# Substitutions in a nanobody designed against a Lactobacillus rhodanese domain-containing protein

Target, a rhodanese domain-containing protein from Lactobacillus: MHKISTKTLKKILLDNPNIHLIDVRTPIEFAFGHVPESINFPVEEINQFNFPKDDKYYFICHAGSRAKHACNQLQKRGYTNITHVTDGFSSWNGEVESGF

Starting nanobody, numbered sequentially along the chain: EVQLVESGGGLVQPGGSLRLSCAASGFTFDDYSDSWVRQAPGKGLEWVSYINQNGGTTNYADSVKGRFTISRDNSKNTLYLQMNSLRAEDTASYYCARLIEGDSPLVVWGQGTLVTVSS

Structure prediction before any mutation:
């Protein structure tokens, strides 16, 4: 499991906005503000995560713990290219998208 | 028990300005973010603006960008929305909302304040 900060994530997104960024917060948290280009997949539903195992995934939550849990669960299921965004949306200072 | 109370709405002519206030009481939480959300008559909810806990990140809907400014005075536990260059399409009930982080994230809504932009 790789680890990055939101500062590093911001640089990665500037270079490639099409990365698989997975936001494991609740839908209401996501609606009030999220990193643009991210997809909401709540941690409580992580057992239903079924995207291709050989792709690269980045996981973010509010402060890091839910994303760590999601990464650990998926690693046990054979996902090998997983990056944990360790400081979470609470530390994000880039563009924010919101919507109900 | 957290409560949010909006004020500052009213009738204003096009091109005018208003400042909305949202006073928070009963607040004991360390981790939250705030938003303004509006509902035009007969329409659904529209997100207007967002501010994070320390005020370092703000965002605005495209329809209000450049005209509206969100801010917060933490010493007064009060959220503001400065609305300039108001247009008829800004007519709506304006709600403040606080997202409180924790094991079970919770949204607290105010009761709303009506803004009418009309000649």
């Amino acid at each position: 499991m790789h680890k990055i900060s939101t500062k590093t994530l911001k640089k990665i997104l500037l270079d490639n906005p099409n990365i698989h960024l997975i936001d494991v917060r609740t839908p209401i948290e996501f609606a009030f503000g999220h990193v643009p280009e991210s997809i909401n997949f709540p941690v409580e539903e992580i057992n239903q995560f079924n995207f291709p195992k050989d792709d690269k995934y980045y996981f973010i939550c509010h402060a890091g713990s839910r994303a760590k849990h999601a990464c650990n669960q998926l690693q046990k299921r054979g996902y090998t290219n997983i990056t944990h965004v360790t400081d979470g949306f609470s530390s994000w200072n880039g563009e924010v998208e919101s919507g109900f | 028990e957290v409560q949010l109370v909006e004020s500052g709405g009213g009738l204003v002519q096009p091109g005018g300005s208003l400042r909305l206030s949202c006073a928070a009481s009963g607040f004991t939480f360390d981790d939250y973010s705030d938003s303004w959300v509006r509902q035009a008559p007969g329409k659904g909810l529209e997100w207007v603006s967002y501010i994070n806990q320390n005020g370092g990140t703000t965002n605005y809907a495209d329809s209000v960008k450049g005209r509206f400014t969100i801010s917060r005075d933490n010493s007064k536990n009060t959220l503001y929305l400065q609305m300039n260059s108001l247009r008829a399409e800004d007519t709506a009930s304006y709600y403040c909302a606080r997202l409180i982080e924790g094991d079970s994230p919770l949204v607290v809504w105010g009761q709303g304040t009506l803004v009418t932009v009309s000649s």

All structures and outcomes here were computed, and no affinity was measured.

## 1. T57→W and V107→L

The starting nanobody was the first template. Its T57, in CDR2, hydrogen-bonded to the backbone of target W92, and V107, in CDR3, packed against target I28 and F32. In the prediction, the substitutions strongly disfavored complex formation and were discarded. No reliable pose emerged; either larger side chain may have crowded the interface.

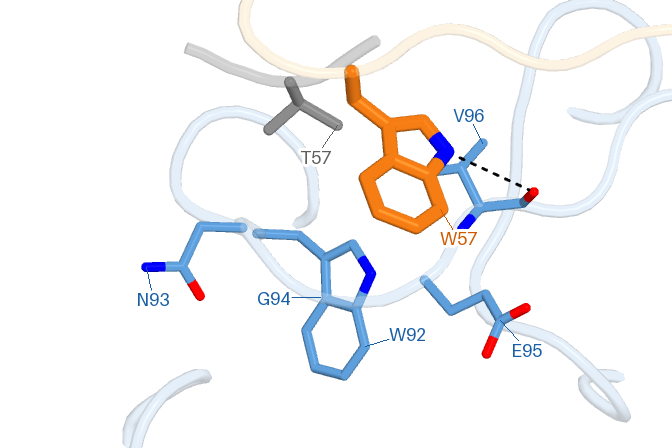
T57→W near target W92, N93 and V96, with the old side chain gray, the new one orange and target residues blue. Each close-up shows one of several predicted models, with close polar atoms joined by dashes; the description keeps to bonds found in a majority of the models.

## 2. D31→N and A97→L

Binder D31, in CDR1, hydrogen-bonded to and packed against target H62, while A97, in CDR3, touched target F32. The variant was a predicted hit comparable to the template, which was retained. N31 only grazed H62 and L97 still met F32, suggesting that the H62 hydrogen bond was dispensable here.

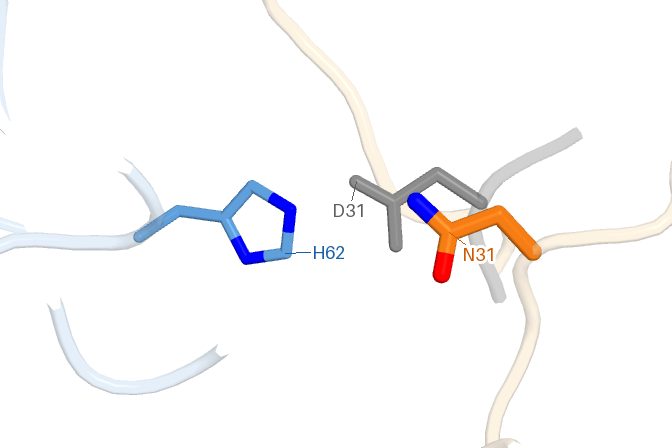
D31→N beside target H62.

## 3. S33→R and E101→D

Binder S33, in CDR1, had no stable target contact. E101, in CDR3, lay against target H62 and the like-charged E29. With both substitutions in the sequence, predicted affinity was much lower, and neither was kept. The model found no dependable pose, so the cause could not be assigned.

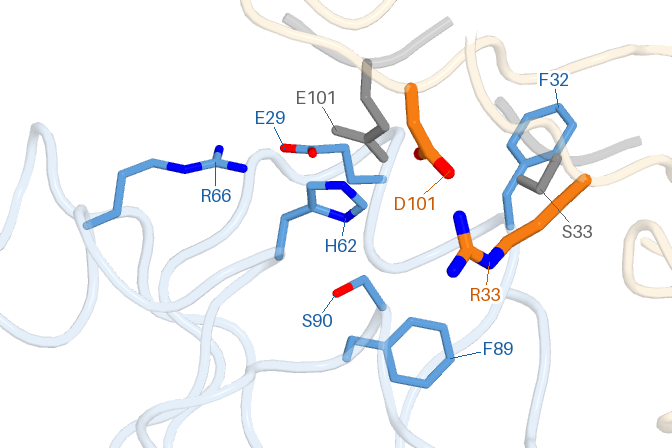
E101→D and S33→R with target E29, F32, H62 and R66.

## 4. E101→D

This substitution alone shortened the binder acid that touched target E29 and H62. Predicted binding went down, and the template stood. D101 formed a salt bridge with target R66 but stopped packing on E29 while remaining near its charge, and binder D31 lost its hydrogen bond to H62. The salt bridge apparently could not offset reduced packing with continued repulsion.

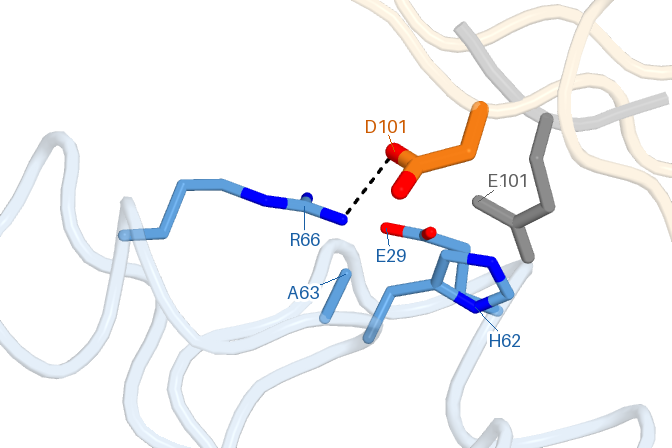
E101→D among target E29, H62 and R66.

## 5. D31→L

Leucine replaced the binder aspartate that hydrogen-bonded to target H62. This pushed predicted binding sharply downward and was rejected. No pose could be trusted. Since asparagine had been tolerated in variant 2, the position may prefer a polar side chain even without that bond.

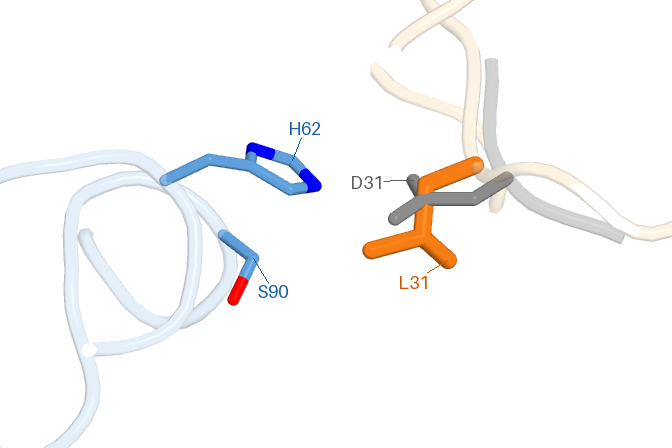
D31→L near target H62 and S90, with the variant laid onto the template's pose.

## 6. D31→S and E101→R

Binder D31 and E101 both touched target H62, and E101 also adjoined target E29. The variant was predicted to be a much weaker binder than the template and was dropped. It gave no credible pose. Arginine might have complemented E29, but its bulk, the nearby target R66 or the change at position 31 could have outweighed this.

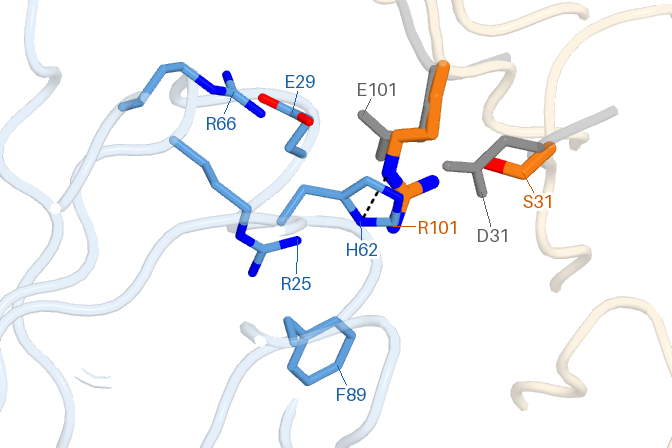
E101→R and D31→S with target R25, E29, H62 and R66.

## 7. Y50→R

Binder Y50, in CDR2, packed against target F32 and V96. The substitution favored complex formation in the prediction, and this variant became the template. R50 lay against target F89, and binder W47 took up packing on V96. Binder N59 exchanged its hydrogen bond to the V96 backbone for bonds to the backbone of target W92 and G94, while T57 lost its bond to W92. The long, flexible arginine probably let CDR2 settle better along this target loop.

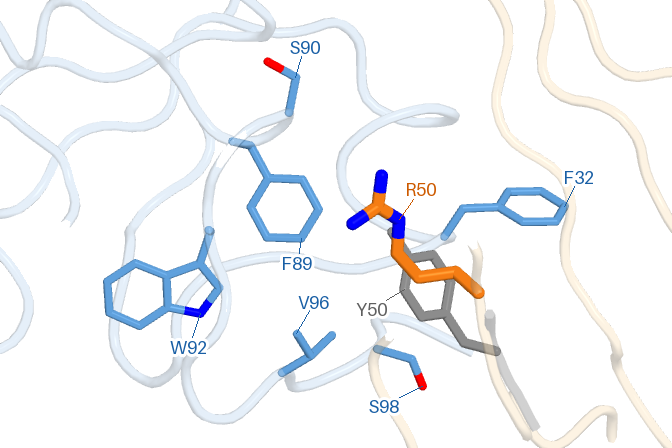
Y50→R among target F32, F89, W92 and V96.

## 8. R50→N

Binder R50, which rested on target F89, was replaced by a shorter, neutral residue. The result was a far weaker predicted hit than the template, which kept arginine. No reliable pose was obtained; asparagine presumably lacked the reach to engage F89.

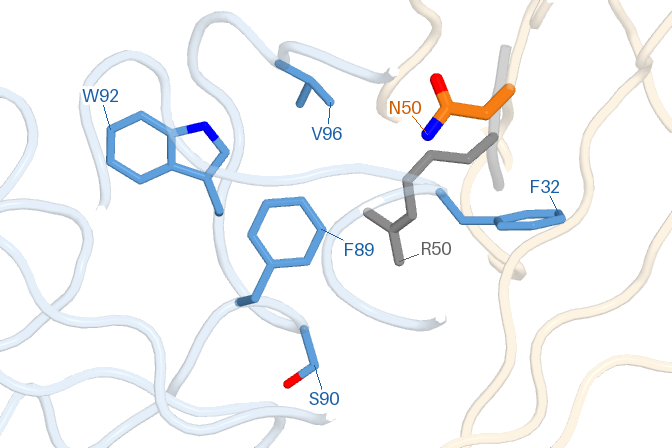
R50→N near target F32, F89 and S90.

## 9. S33→D and E101→I

Binder S33 still lacked a steady contact, and E101 packed on target H62 close to the negative charge of E29. Once both substitutions were present, predicted affinity was higher, and both entered the template. I101 packed against E29 and H62, D33 brushed H62, and binder R50 gained packing and a backbone hydrogen bond at target S90. Relief of charge repulsion was a plausible reason, although neither substitution was tested alone.

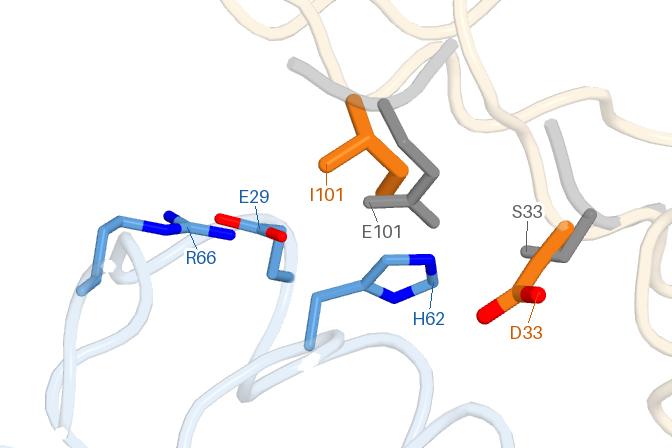
E101→I and S33→D with target E29, H62 and R66.

## 10. L99→I

Binder L99, in CDR3, packed against the target's helical residues E29 and F32. Predicted binding stayed about level, and the template was unchanged. I99 kept both contacts and binder V37 reached F32, while D31 lost its hydrogen bond to target H62. The two isomers seemed to fill this site equally well.

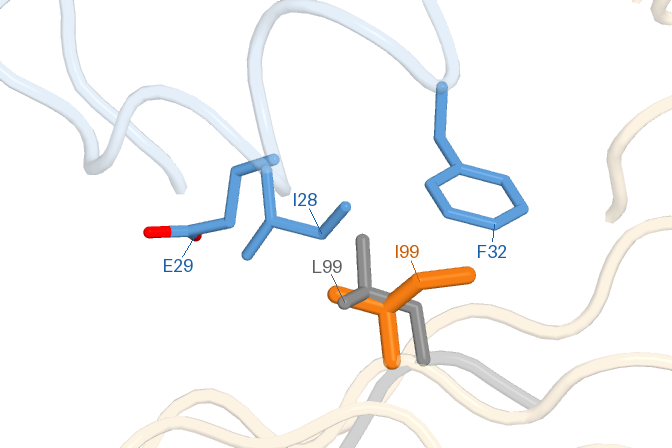
L99→I beside target I28, E29 and F32.

## 11. N52→S

Binder N52, in CDR2, hydrogen-bonded to the backbone of target S90. The substitution moved predicted binding in neither direction and was not adopted. S52 made only glancing contact with S90. The lost bond may have mattered little because binder R50 also held that backbone.

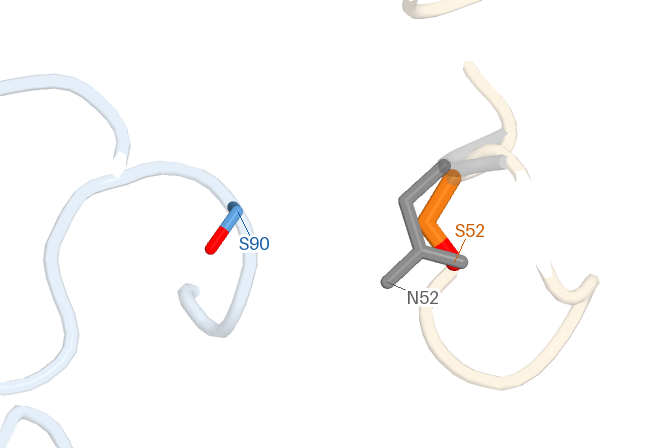
N52→S beside target S90.

## 12. R50→K and L99→I

Binder R50 packed on target F89 and S90 and hydrogen-bonded to the backbone of both; L99 touched target E29 and F32. This variant was a weaker predicted binder than the template and was set aside. K50 retained only the F89 packing, and I99 touched only F32. Because L99→I alone had been neutral, lysine was the likelier cause: it preserves the charge but lacks arginine's flat guanidinium group, which can bridge neighboring carbonyls.

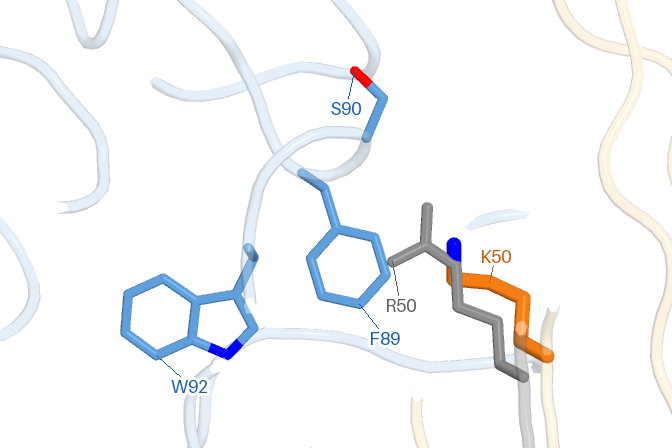
R50→K near target F89, S90 and W92.

## 13. S35→A and I101→Y

Binder S35, in CDR1, touched target F32, and I101 lay against target E29 and H62. Together, the substitutions were computed to disfavor complex formation strongly, and neither was retained. Both new residues kept those partners, but the pose shifted, separating binder R50 from target S90 and binder W47 from target V96. The bulky tyrosine may have displaced the nanobody, though an effect of A35 could not be excluded.

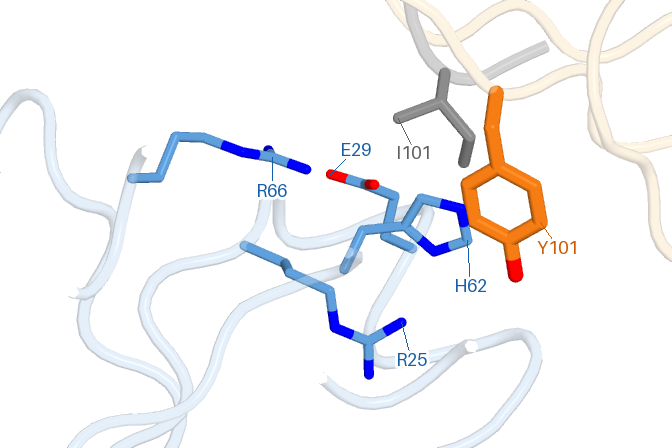
I101→Y among target R25, E29, H62 and R66.

## 14. R50→Y and I101→E

These substitutions restored the starting residues where binder R50 held target F89 and S90 and I101 touched target E29 and H62. The variant was a much weaker predicted hit, so the template remained. Y50 scarcely met F89, E101 again placed a negative charge beside E29, and binder N59 lost its bond to the backbone of target G94. D33, the only remaining difference from the start, apparently could not sustain the gains alone.

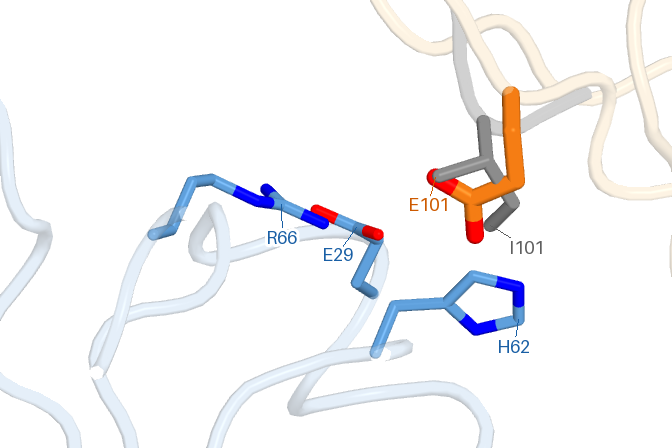
I101→E among target E29, H62 and R66.

## 15. L99→A

Binder L99, packed on target E29 and F32, was trimmed to alanine. With this in the sequence, predicted affinity was far lower, and leucine stayed. A99 made no persistent target contact. Given the tolerance of isoleucine, the position probably needed enough hydrophobic bulk to reach the helix.

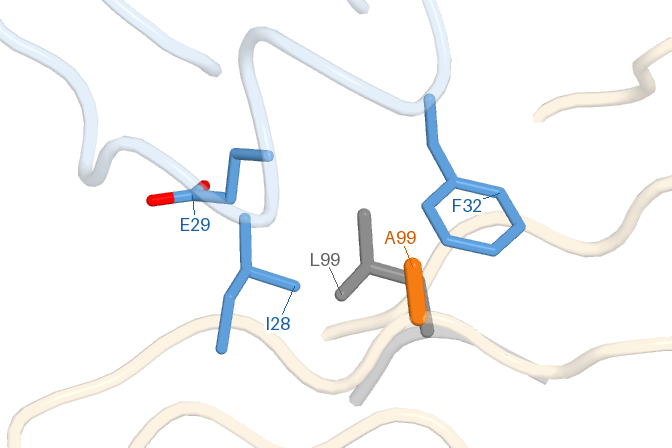
L99→A beside target I28, E29 and F32.

## 16. R50→T and I101→L

In the template, R50 gripped target F89 and S90, while I101 covered target E29 and H62. Predicted binding fell steeply, and the pair was discarded. In a shifted pose, T50 only skimmed target A31, F32 and S98, and L101 had no lasting contact. Loss of the arginine anchor would fit the earlier variants, but leucine's share was unresolved.

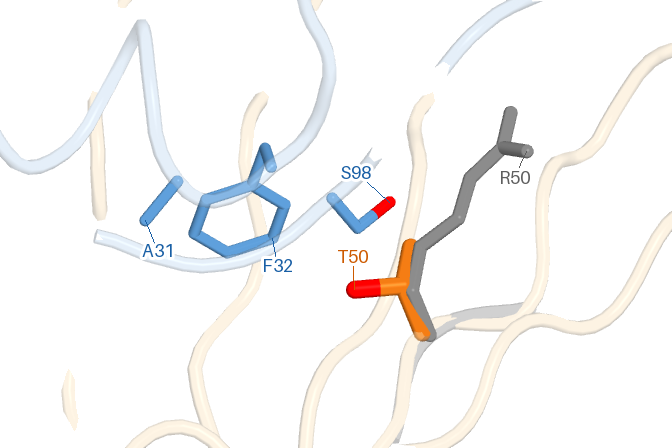
R50→T near target A31, F32 and S98, with the template laid onto the variant's pose.

## 17. D33→Y

Binder D33 made only slight contact with target H62. The substitution drove predicted binding far downward and was not kept. Y33 packed on and hydrogen-bonded to both H62 and target S90, the latter through its backbone. However, binder R50 and N52 lost their bonds to S90, suggesting that the ring displaced interactions more valuable than its own.

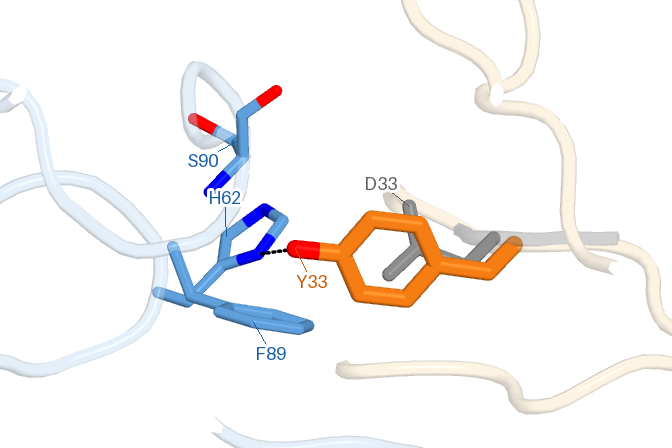
D33→Y among target H62, F89 and S90.

## 18. L99→I and L106→S

Binder L99 packed on target E29 and F32, whereas L106, also in CDR3, had no regular target contact. The variant was predicted to be a stronger binder and became the template. I99 kept both partners, and S106 remained off the interface. Binder V37 gained packing on F32 and W47 a hydrogen bond to its backbone, while D31 lost its bond to target H62. As L99→I alone had been neutral, the gain likely involved S106, perhaps through loop conformation; direct contacts did not explain it.

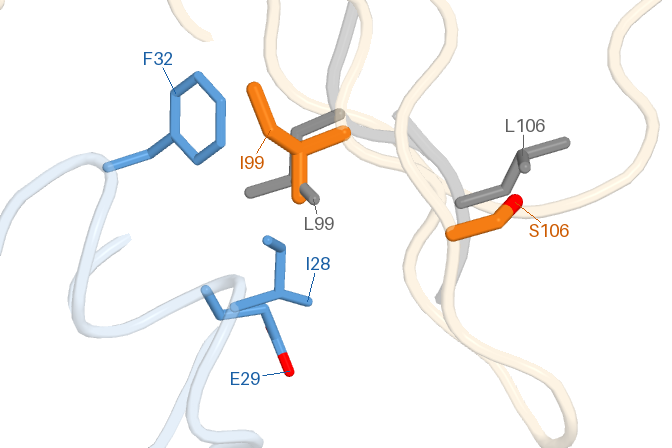
L99→I and L106→S with target I28, E29 and F32.

## 19. R50→Y and A97→F

Binder R50 packed on target F89 and bonded to the S90 backbone, and A97 touched target F32. The substitutions heavily disfavored predicted complex formation, leaving the template in place. No convincing pose was found. Tyrosine probably forfeited the arginine's hold, and phenylalanine may also have crowded F32.

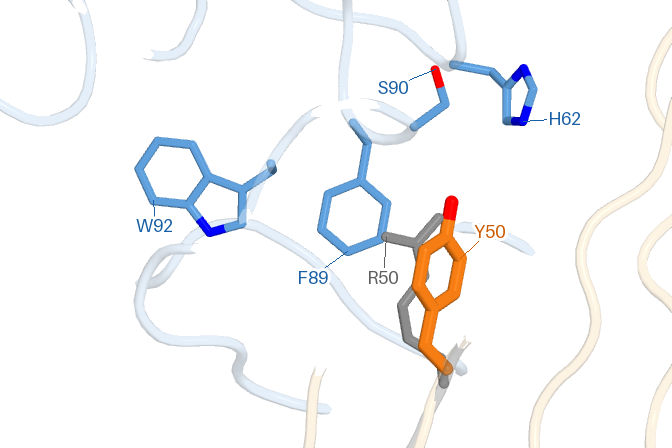
R50→Y near target H62, F89, S90 and W92.

## Final design and target preferences

Variant 18 was the best overall. It carried S33→D, Y50→R, L99→I, E101→I and L106→S, had a confidently modelled interface, and was predicted to bind far better than the starting nanobody.

Final sequence: EVQLVESGGGLVQPGGSLRLSCAASGFTFDDYDDSWVRQAPGKGLEWVSRINQNGGTTNYADSVKGRFTISRDNSKNTLYLQMNSLRAEDTASYYCARIIIGDSPSVVWGQGTLVTVSS

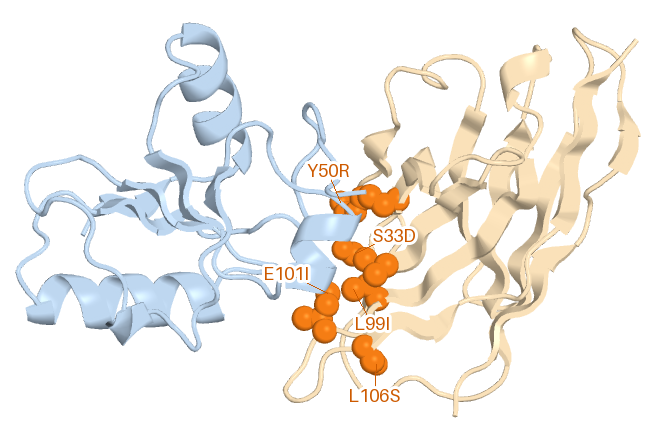
The final complex, with the target pale blue, the binder pale orange and side chains that differ from the start as orange spheres.

The predictions favored close, largely nonpolar packing around target F32, supplied by binder S35, V37, A97, I99, V107 and W109. Position 99 needed the bulk of leucine or isoleucine. At position 101, beside target E29 and H62, the best designs carried uncharged isoleucine. Framework residues V37, L45 and W47 covered target F100.

Along the target loop from F89 to V96, the predictions favored hydrogen bonds to the backbone from binder R50 and N59, with N52 more dispensable. Arginine was the clearest preference, since every variant that replaced it fared worse. The models argued against tyrosine at binder position 33, leucine at 31, alanine at 99 and, less directly, an acid at 101. New contacts did not raise predicted binding when they came at the expense of the hold on target S90.